Q: What is the target, and where is its site?

A: It is a single-stranded DNA-binding protein from Oscillospiraceae, possibly just one domain of it. The site spans several beta strands and neighbouring loops. All structures and outcomes discussed here are computed predictions, and none is a laboratory measurement.

Q: The target sequence is: MNSVNIMGRIATDLTLRPVRSSAGVVLNFRVAVDRYAGGGKVTDFIRCTAWGKTAERICTYLTKGNMIAISGSLTTGEYIDRNNIRRFTTDVFVKDFYFTGDKFRRSNEQNSPVYDDLSDFEEV

The starting 63-residue minibinder is: MTNEELEELMNRYFDAFAEFMERVREEGRSISPDTPEAQEGFAAYYLGWDLYDELEERLARER

Folding the sequences together gives this model.
Amino acid sequence: MNSVNIMGRIATDLTLRPVRSSAGVVLNFRVAVDRYAGGGKVTDFIRCTAWGKTAERICTYLTKGNMIAISGSLTTGEYIDRNNIRRFTTDVFVKDFYFTGDKFRRSNEQNSPVYDDLSDFEEV
Amino acid sequence: MTNEELEELMNRYFDAFAEFMERVREEGRSISPDTPEAQEGFAAYYLGWDLYDELEERLARER
Repeated sequence: MNSVNIMGRIATDLTLRPVRSSAGVVLNFRVAVDRYAGGGKVTDFIRCTAWGKTAERICTYLTKGNMIAISGSLTTGEYIDRNNIRRFTTDVFVKDFYFTGDKFRRSNEQNSPVYDDLSDFEEV
Repeated sequence: MTNEELEELMNRYFDAFAEFMERVREEGRSISPDTPEAQEGFAAYYLGWDLYDELEERLARER
């Protein structure tokens, strides 16, 4: 089982970008998640990627600074960057997100989650 | 390279990754993460993020 749940504030501008796959769009963003460590507050900036309808809905209803709750899977990897340096990464592939706060509560009070058409890729 | 050119390169990387994932799904095949195809496909995703970060840094400096 590979499941991660985070809640925090959207830390970057949200820009949908077109892709030629059936998803149609991709959204890359970071979520700022606070925790206490070492006698103070520490903020983790977690890289998140969403596709398709989920990406569109995030951009439709939320913006930088808004609170978001995400359900997804954790992805790790390594690659050689453009400067020929080996890099190690950790990302969240978004499966679903949930509204927090008051901004869109009225129109979505059915408590129905939104599923991403690309969720099958996240389970590979 | 200009900010526009950098953004276009970033978009091409994310597009390449999305197409790689779509090919795997449409062909109905499993792919080992250790194959060159998988390594190249996921490398595009990570390089896209490198360019994303560089673009964000450039835009911050211009303000």

What does the substitution M21L do in the binder's first helix?

A: It is expected to hurt, so the start remains the working design. Neither version is placed reliably on the target, leaving no contacts to explain the difference.

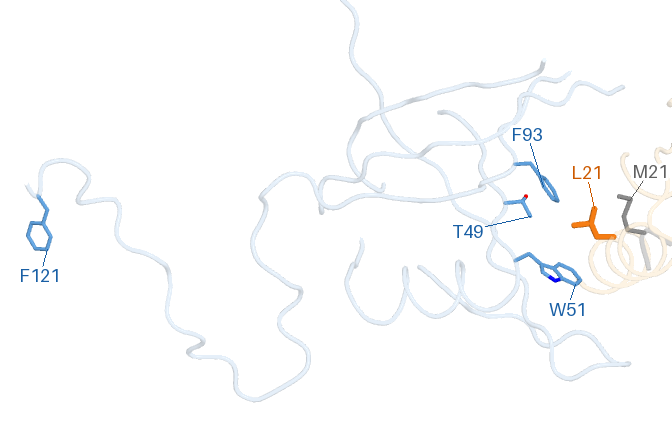
M21L near target T49, W51 and F93, with the old side chain gray, the new one orange and target residues blue. Only one of the repeated predictions is pictured each time, with dashes for its possible hydrogen bonds; the text follows the consensus of the predictions, so the two can differ.

Q: What about E7R, in the same helix?

A: That is also expected to hurt and is dropped. It reverses a charge, but with the binder's placement still uncertain, the cause is unclear.

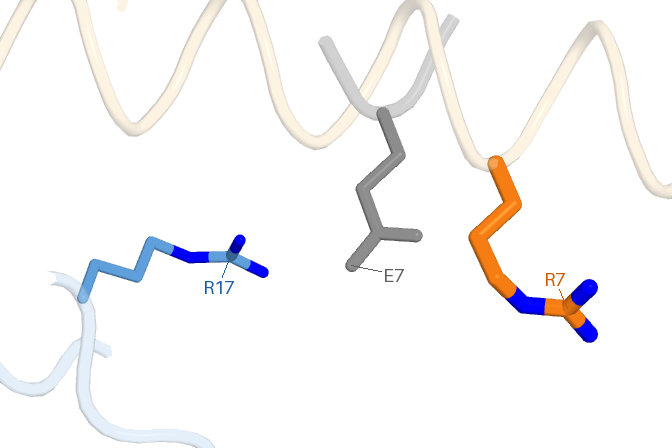
E7R beside target R17.

Q: And D15T, further along?

A: This one is expected to help, and it enters the working design. The binder now has a credible placement, with T15 resting against target V19 and R20 and hydrogen bonding to the R20 backbone. Threonine may suit this loop because it offers both a methyl group and a hydroxyl.

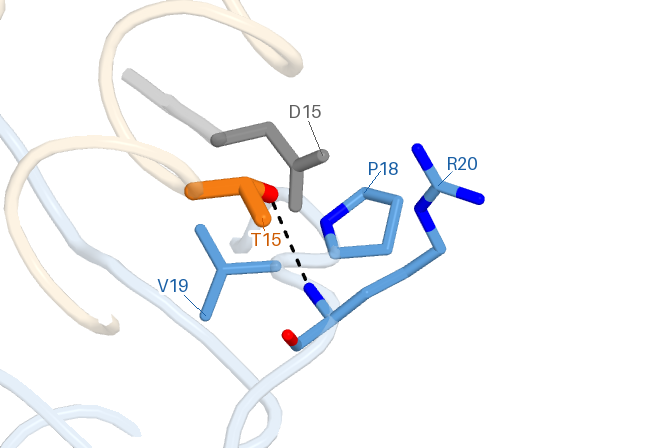
D15T with target P18, V19 and R20.

Q: How does F20R fare together with Y46D, L47P and L55M in helix 2?

A: The variant is expected to hurt badly, and its placement becomes uncertain. Binder Y46 had lain against target G77, Y79 and T89, and L47 against target Y79 and D81, while F20 and L55 made little contact. Losing a ring and putting proline in a helix are plausible causes, though neither is isolated.

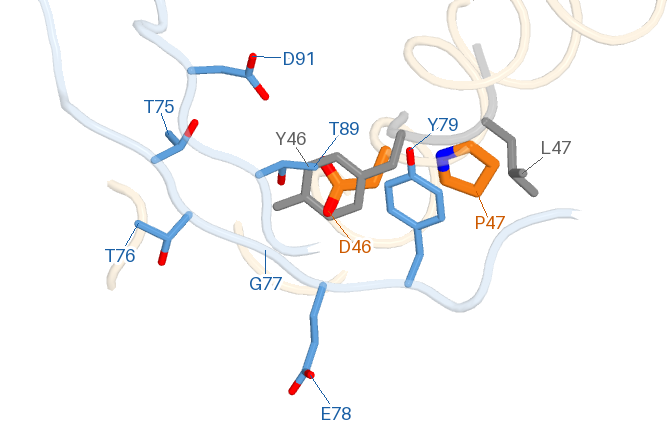
Y46D and L47P with target G77, Y79 and T89.

Q: What if T15V is paired with F17I?

A: Together they are expected to hurt greatly, leaving no dependable complex. Valine lacks the hydroxyl that may bond to target R20, and isoleucine replaces a ring that met target W51 and F93. Either loss could matter.

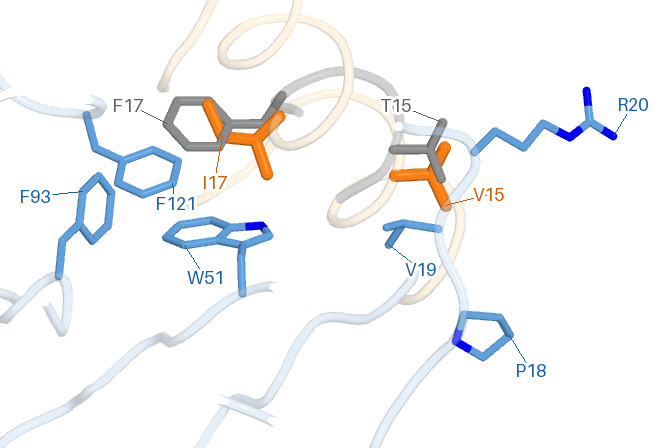
T15V and F17I with target V19, R20, W51 and F93.

Q: And P33A, in the binder's loop, with F42R?

A: They are expected to hurt severely. P33 had no consistent contact and F42 only grazed target T75, so the contacts do not explain why the placement is lost.

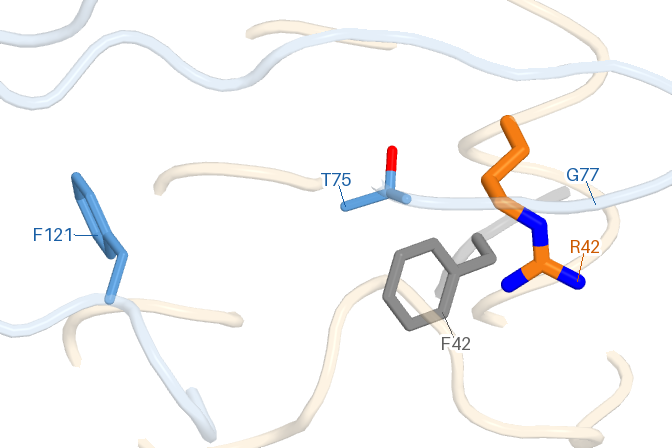
F42R near target T75, G77 and F121.

Q: What comes of F17V, M21F, W49Y and D50E?

A: This set is expected to hurt a great deal, with no reliable docking. Binder W49 had covered target N28, F29 and R47 and hydrogen bonded to T49, a reach tyrosine may not match. But the variant also alters F17's aromatic contacts and D50, which bonded to target Y79, so the blame cannot be assigned.

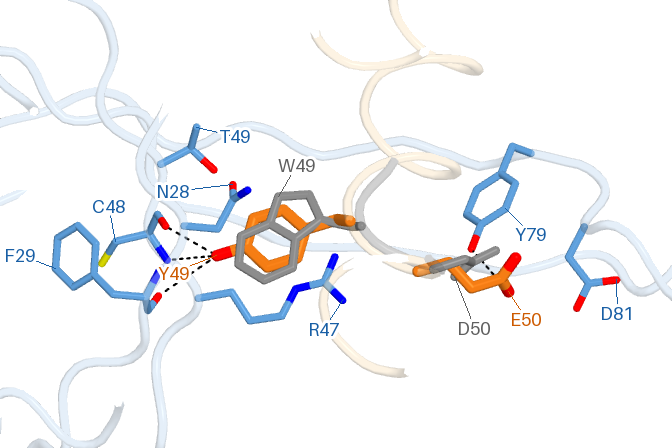
W49Y and D50E with target N28, R47, T49 and Y79.

Q: How about E19Q with Y52I?

A: The pair is expected to help, and both are carried forward. Where E19 only brushed target R20 and S21, Q19 hydrogen bonds to the R20 backbone, perhaps because an amide can donate a bond that a carboxylate cannot. I52 still touches target N28 but gives up tyrosine's bond to its backbone, and binder E7 loses its packing against target R17. Neither substitution can be credited alone.

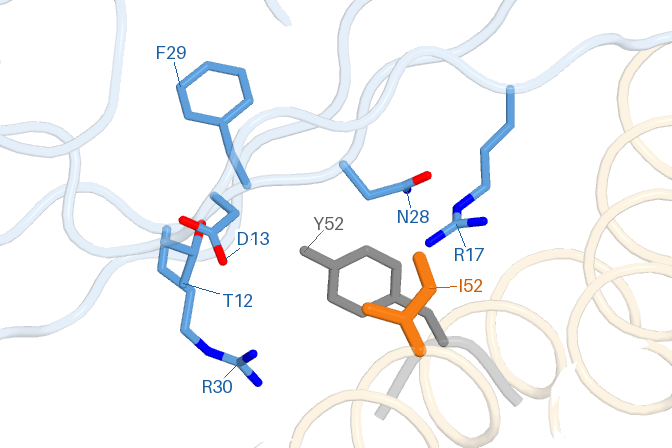
Y52I with target N28, F29 and R30.

Q: What does L51E do by itself?

A: It is expected to hurt sharply, and the binder no longer settles on the target. L51 only skimmed target R82, so its contacts offer little explanation.

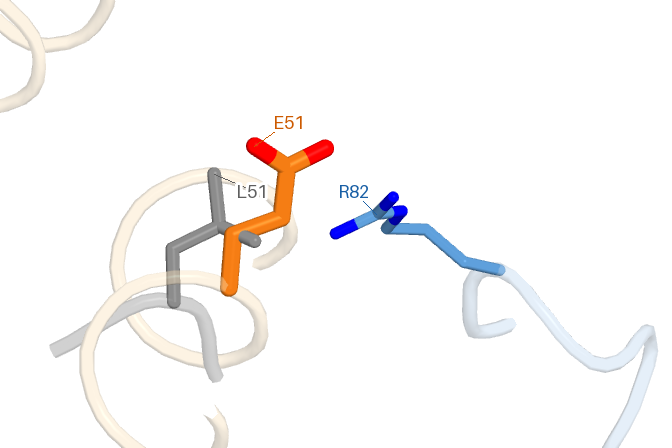
L51E near target R82, overlaid on the earlier design's pose.

Q: And Y45T alone?

A: That too is expected to hurt greatly. Binder Y45 had hydrogen bonded to target T49 and D91 while lying against both and F93. Threonine keeps a hydroxyl but is probably too short to span them, and no reliable placement remains.

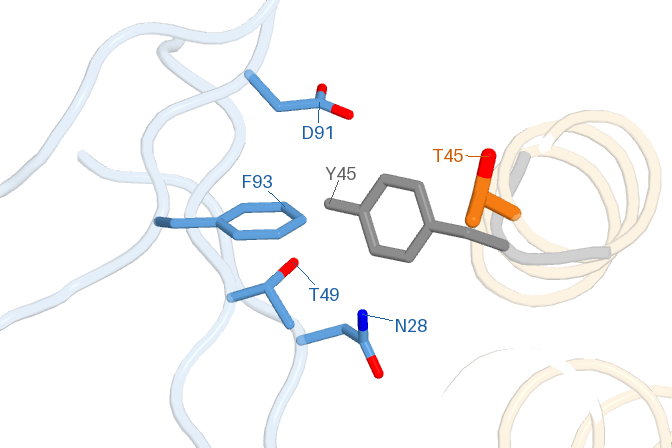
Y45T with target T49, D91 and F93, overlaid on the earlier pose.

Q: What about Y46S with E56W?

A: Combined, they are expected to hurt badly, and the docking becomes doubtful. Serine removes the ring that met target G77, Y79 and T89, whereas E56 hardly reached target T12 and R30. The ring is the likelier cause, though the bulky tryptophan may contribute.

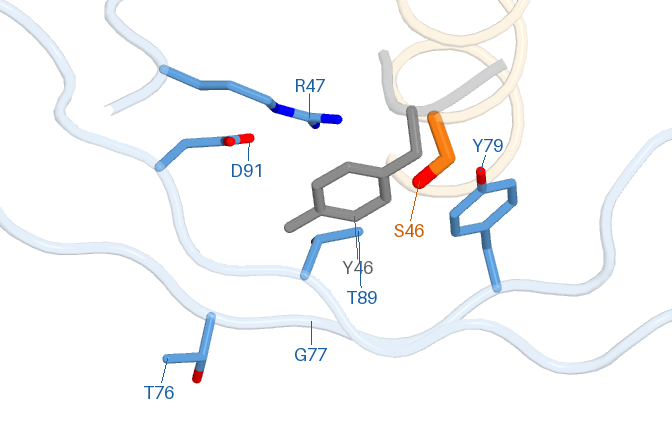
Y46S with target G77, Y79 and T89, overlaid on the earlier pose.

Q: And A18T with Y46Q?

A: Again the variant is expected to hurt heavily, with no clear placement. Glutamine lacks tyrosine's flat face, and threonine may crowd the spot where binder A18 met target W51.

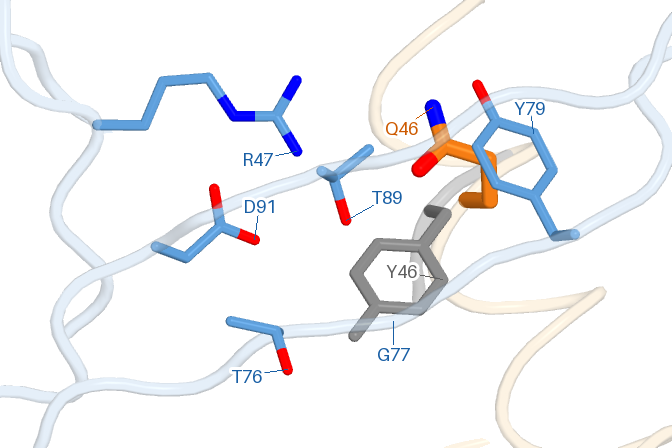
Y46Q with target G77, Y79 and T89, overlaid on the earlier pose.

Q: How does L51N compare?

A: Like L51E, it is expected to hurt greatly and unsettles the complex. Asparagine is neutral, so charge cannot account for both results. Leucine may instead support the binder's own helix or core.

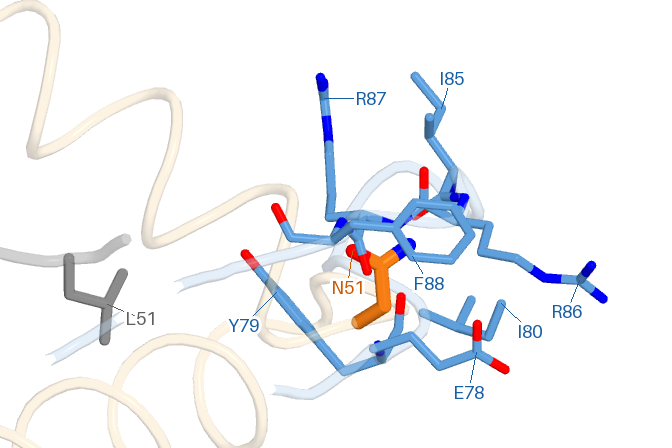
L51N near target Y79, I80 and R86, overlaid on the earlier pose.

Q: What happens with E7Y and T15V?

A: They are expected to hurt substantially, leaving the placement unresolved. Tyrosine cannot keep E7's salt bridge to target R17, and valine again removes the hydroxyl beside target R20. Their effects cannot be separated.

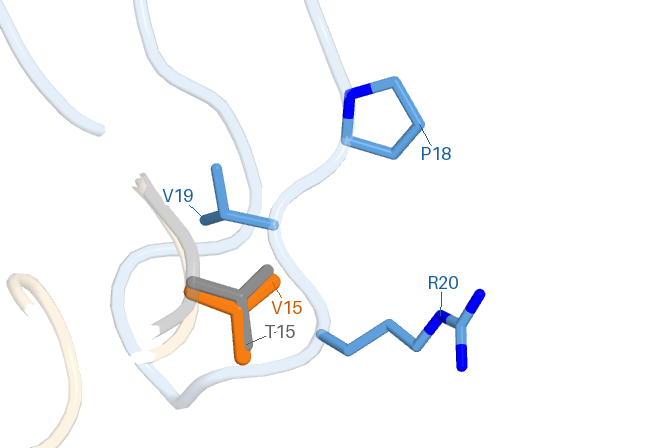
T15V with target P18, V19 and R20.

Q: And F17I with Y46I?

A: This pairing is expected to hurt severely, and the docking is lost. Both positions stay hydrophobic, which suggests shape matters: branched isoleucine may fit poorly against target W51 and F93, over target G77, or both.

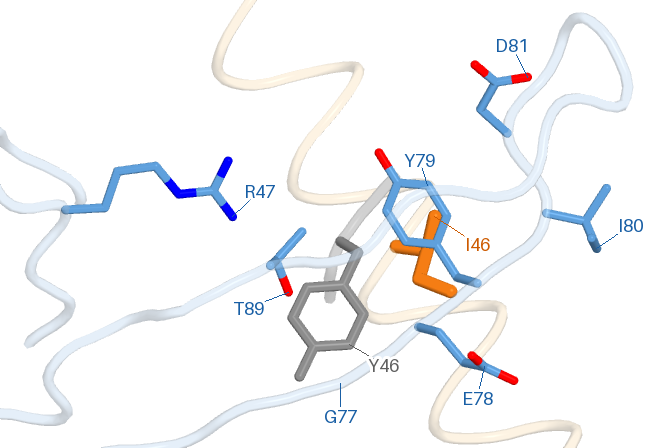
Y46I with target G77, Y79 and T89, overlaid on the earlier pose.

Q: What does F14N do?

A: On its own it is expected to hurt greatly. Binder F14 had nestled against target V26 and N28. A small polar side chain probably cannot cover that patch, and the placement turns uncertain.

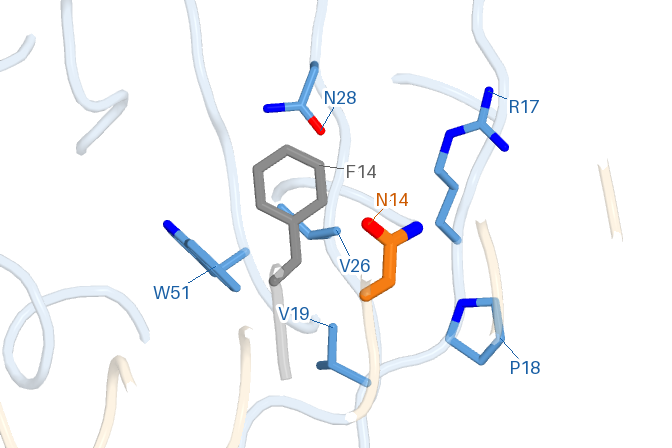
F14N with target V19, V26 and N28, overlaid on the earlier pose.

Q: How about F14Y, E22H, L51Y and E56W together?

A: The combination is expected to hurt badly, with no trustworthy complex. It adds a hydroxyl to the ring near target V26, replaces the glutamate bonded to target S22, and changes the sensitive L51. Any of these, or E56W, could be responsible.

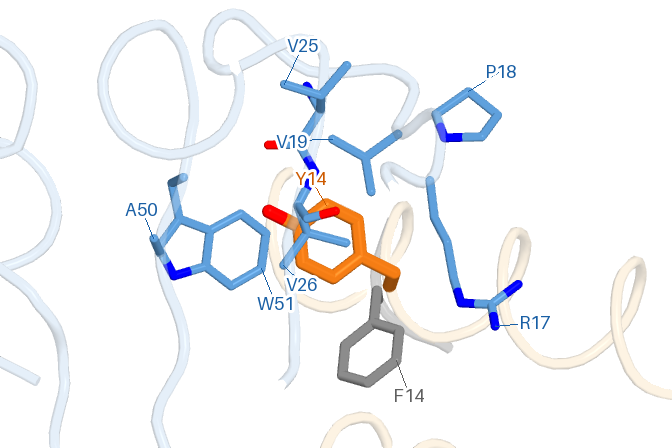
F14Y with target V19, V26 and W51, overlaid on the earlier pose.

Q: And F42W with A43L?

A: These are expected to help greatly, and both join the working design. F42 had by now only a glancing contact with target V124, and A43 with target Y79. W42 sits against target T75 and F93, while L43 makes fuller contact with Y79. Larger hydrophobic side chains appear to fill spare room, though each one's share is unknown.

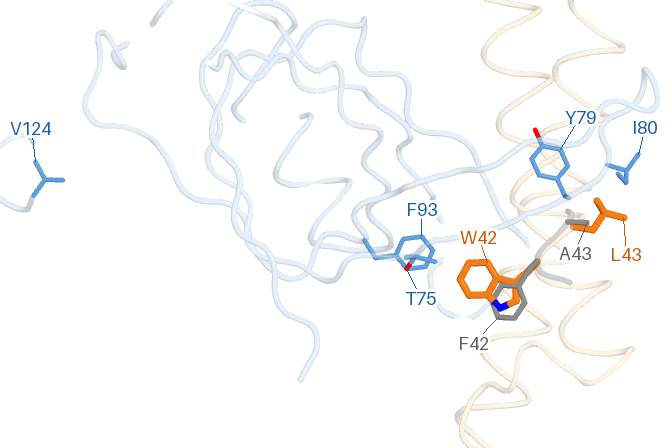
F42W and A43L with target T75, Y79, F93 and V124.

Q: What about N11I, F17M, P33Q and D34S?

A: The variant is expected to help, and all four are kept. N11 touched only target P18, whereas I11 also reaches R17. M17 retains the contacts with target W51 and F93, and binder M21 now joins it there, perhaps because flexible methionine leaves room. Loop positions 33 and 34 still make no lasting contact. No single substitution can claim the gain.

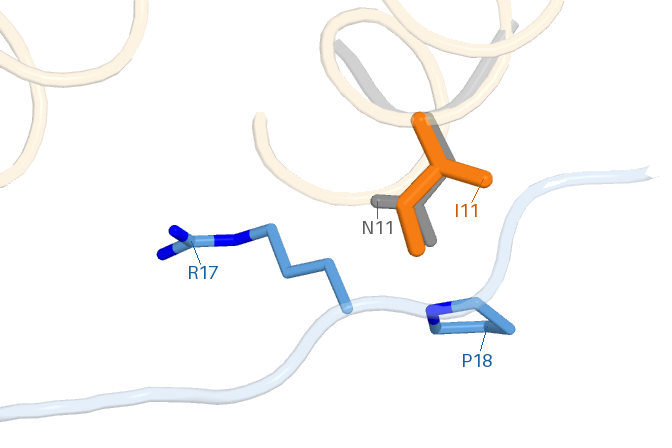
N11I with target R17 and P18.

Q: Which design comes out best overall?

A: The one carrying N11I, D15T, F17M, E19Q, P33Q, D34S, F42W, A43L and Y52I. It is predicted to be far better than the start, with a confidently modelled interface. Its sequence is: MTNEELEELMIRYFTAMAQFMERVREEGRSISQSTPEAQEGWLAYYLGWDLIDELEERLARER

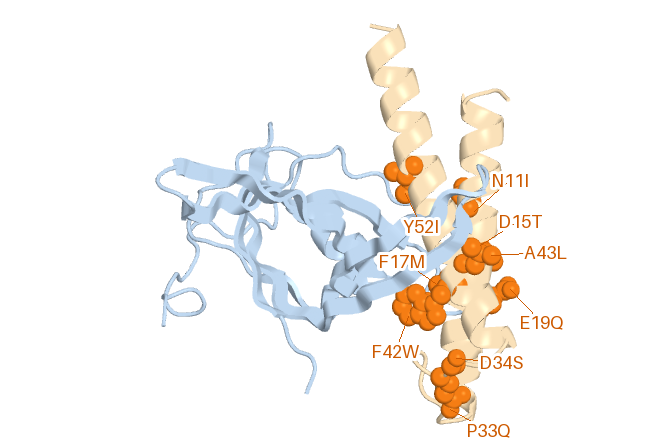
The final complex, with the target pale blue, the binder pale orange and side chains that differ from the start as orange spheres.

Q: So what does this target want from a binder?

A: The predictions favor two helices presenting large side chains to the strands. The clearest cases are binder F14, a ring against target V26 and N28, and binder Y45, whose ring and hydroxyl reach target T49, D91 and F93. Combined variants also support aromatics at binder 42, 46 and 49, leucine at 43 against target Y79, and methionines at 17 and 21 against target W51 and F93.

Along the target's loop, they favor a hydrophobic side chain at binder 11 and neutral hydrogen bonders, T15 and Q19, facing the target R20 backbone. Binder E7, D53 and E54 form modelled salt bridges with target R17, R30 and R82, respectively.

They disfavor replacing interface rings with small polar side chains and, less certainly, with beta-branched ones, or putting proline in helix 2. They also favor keeping leucine at binder 51, where polar replacements are expected to hurt greatly even though it scarcely meets the target.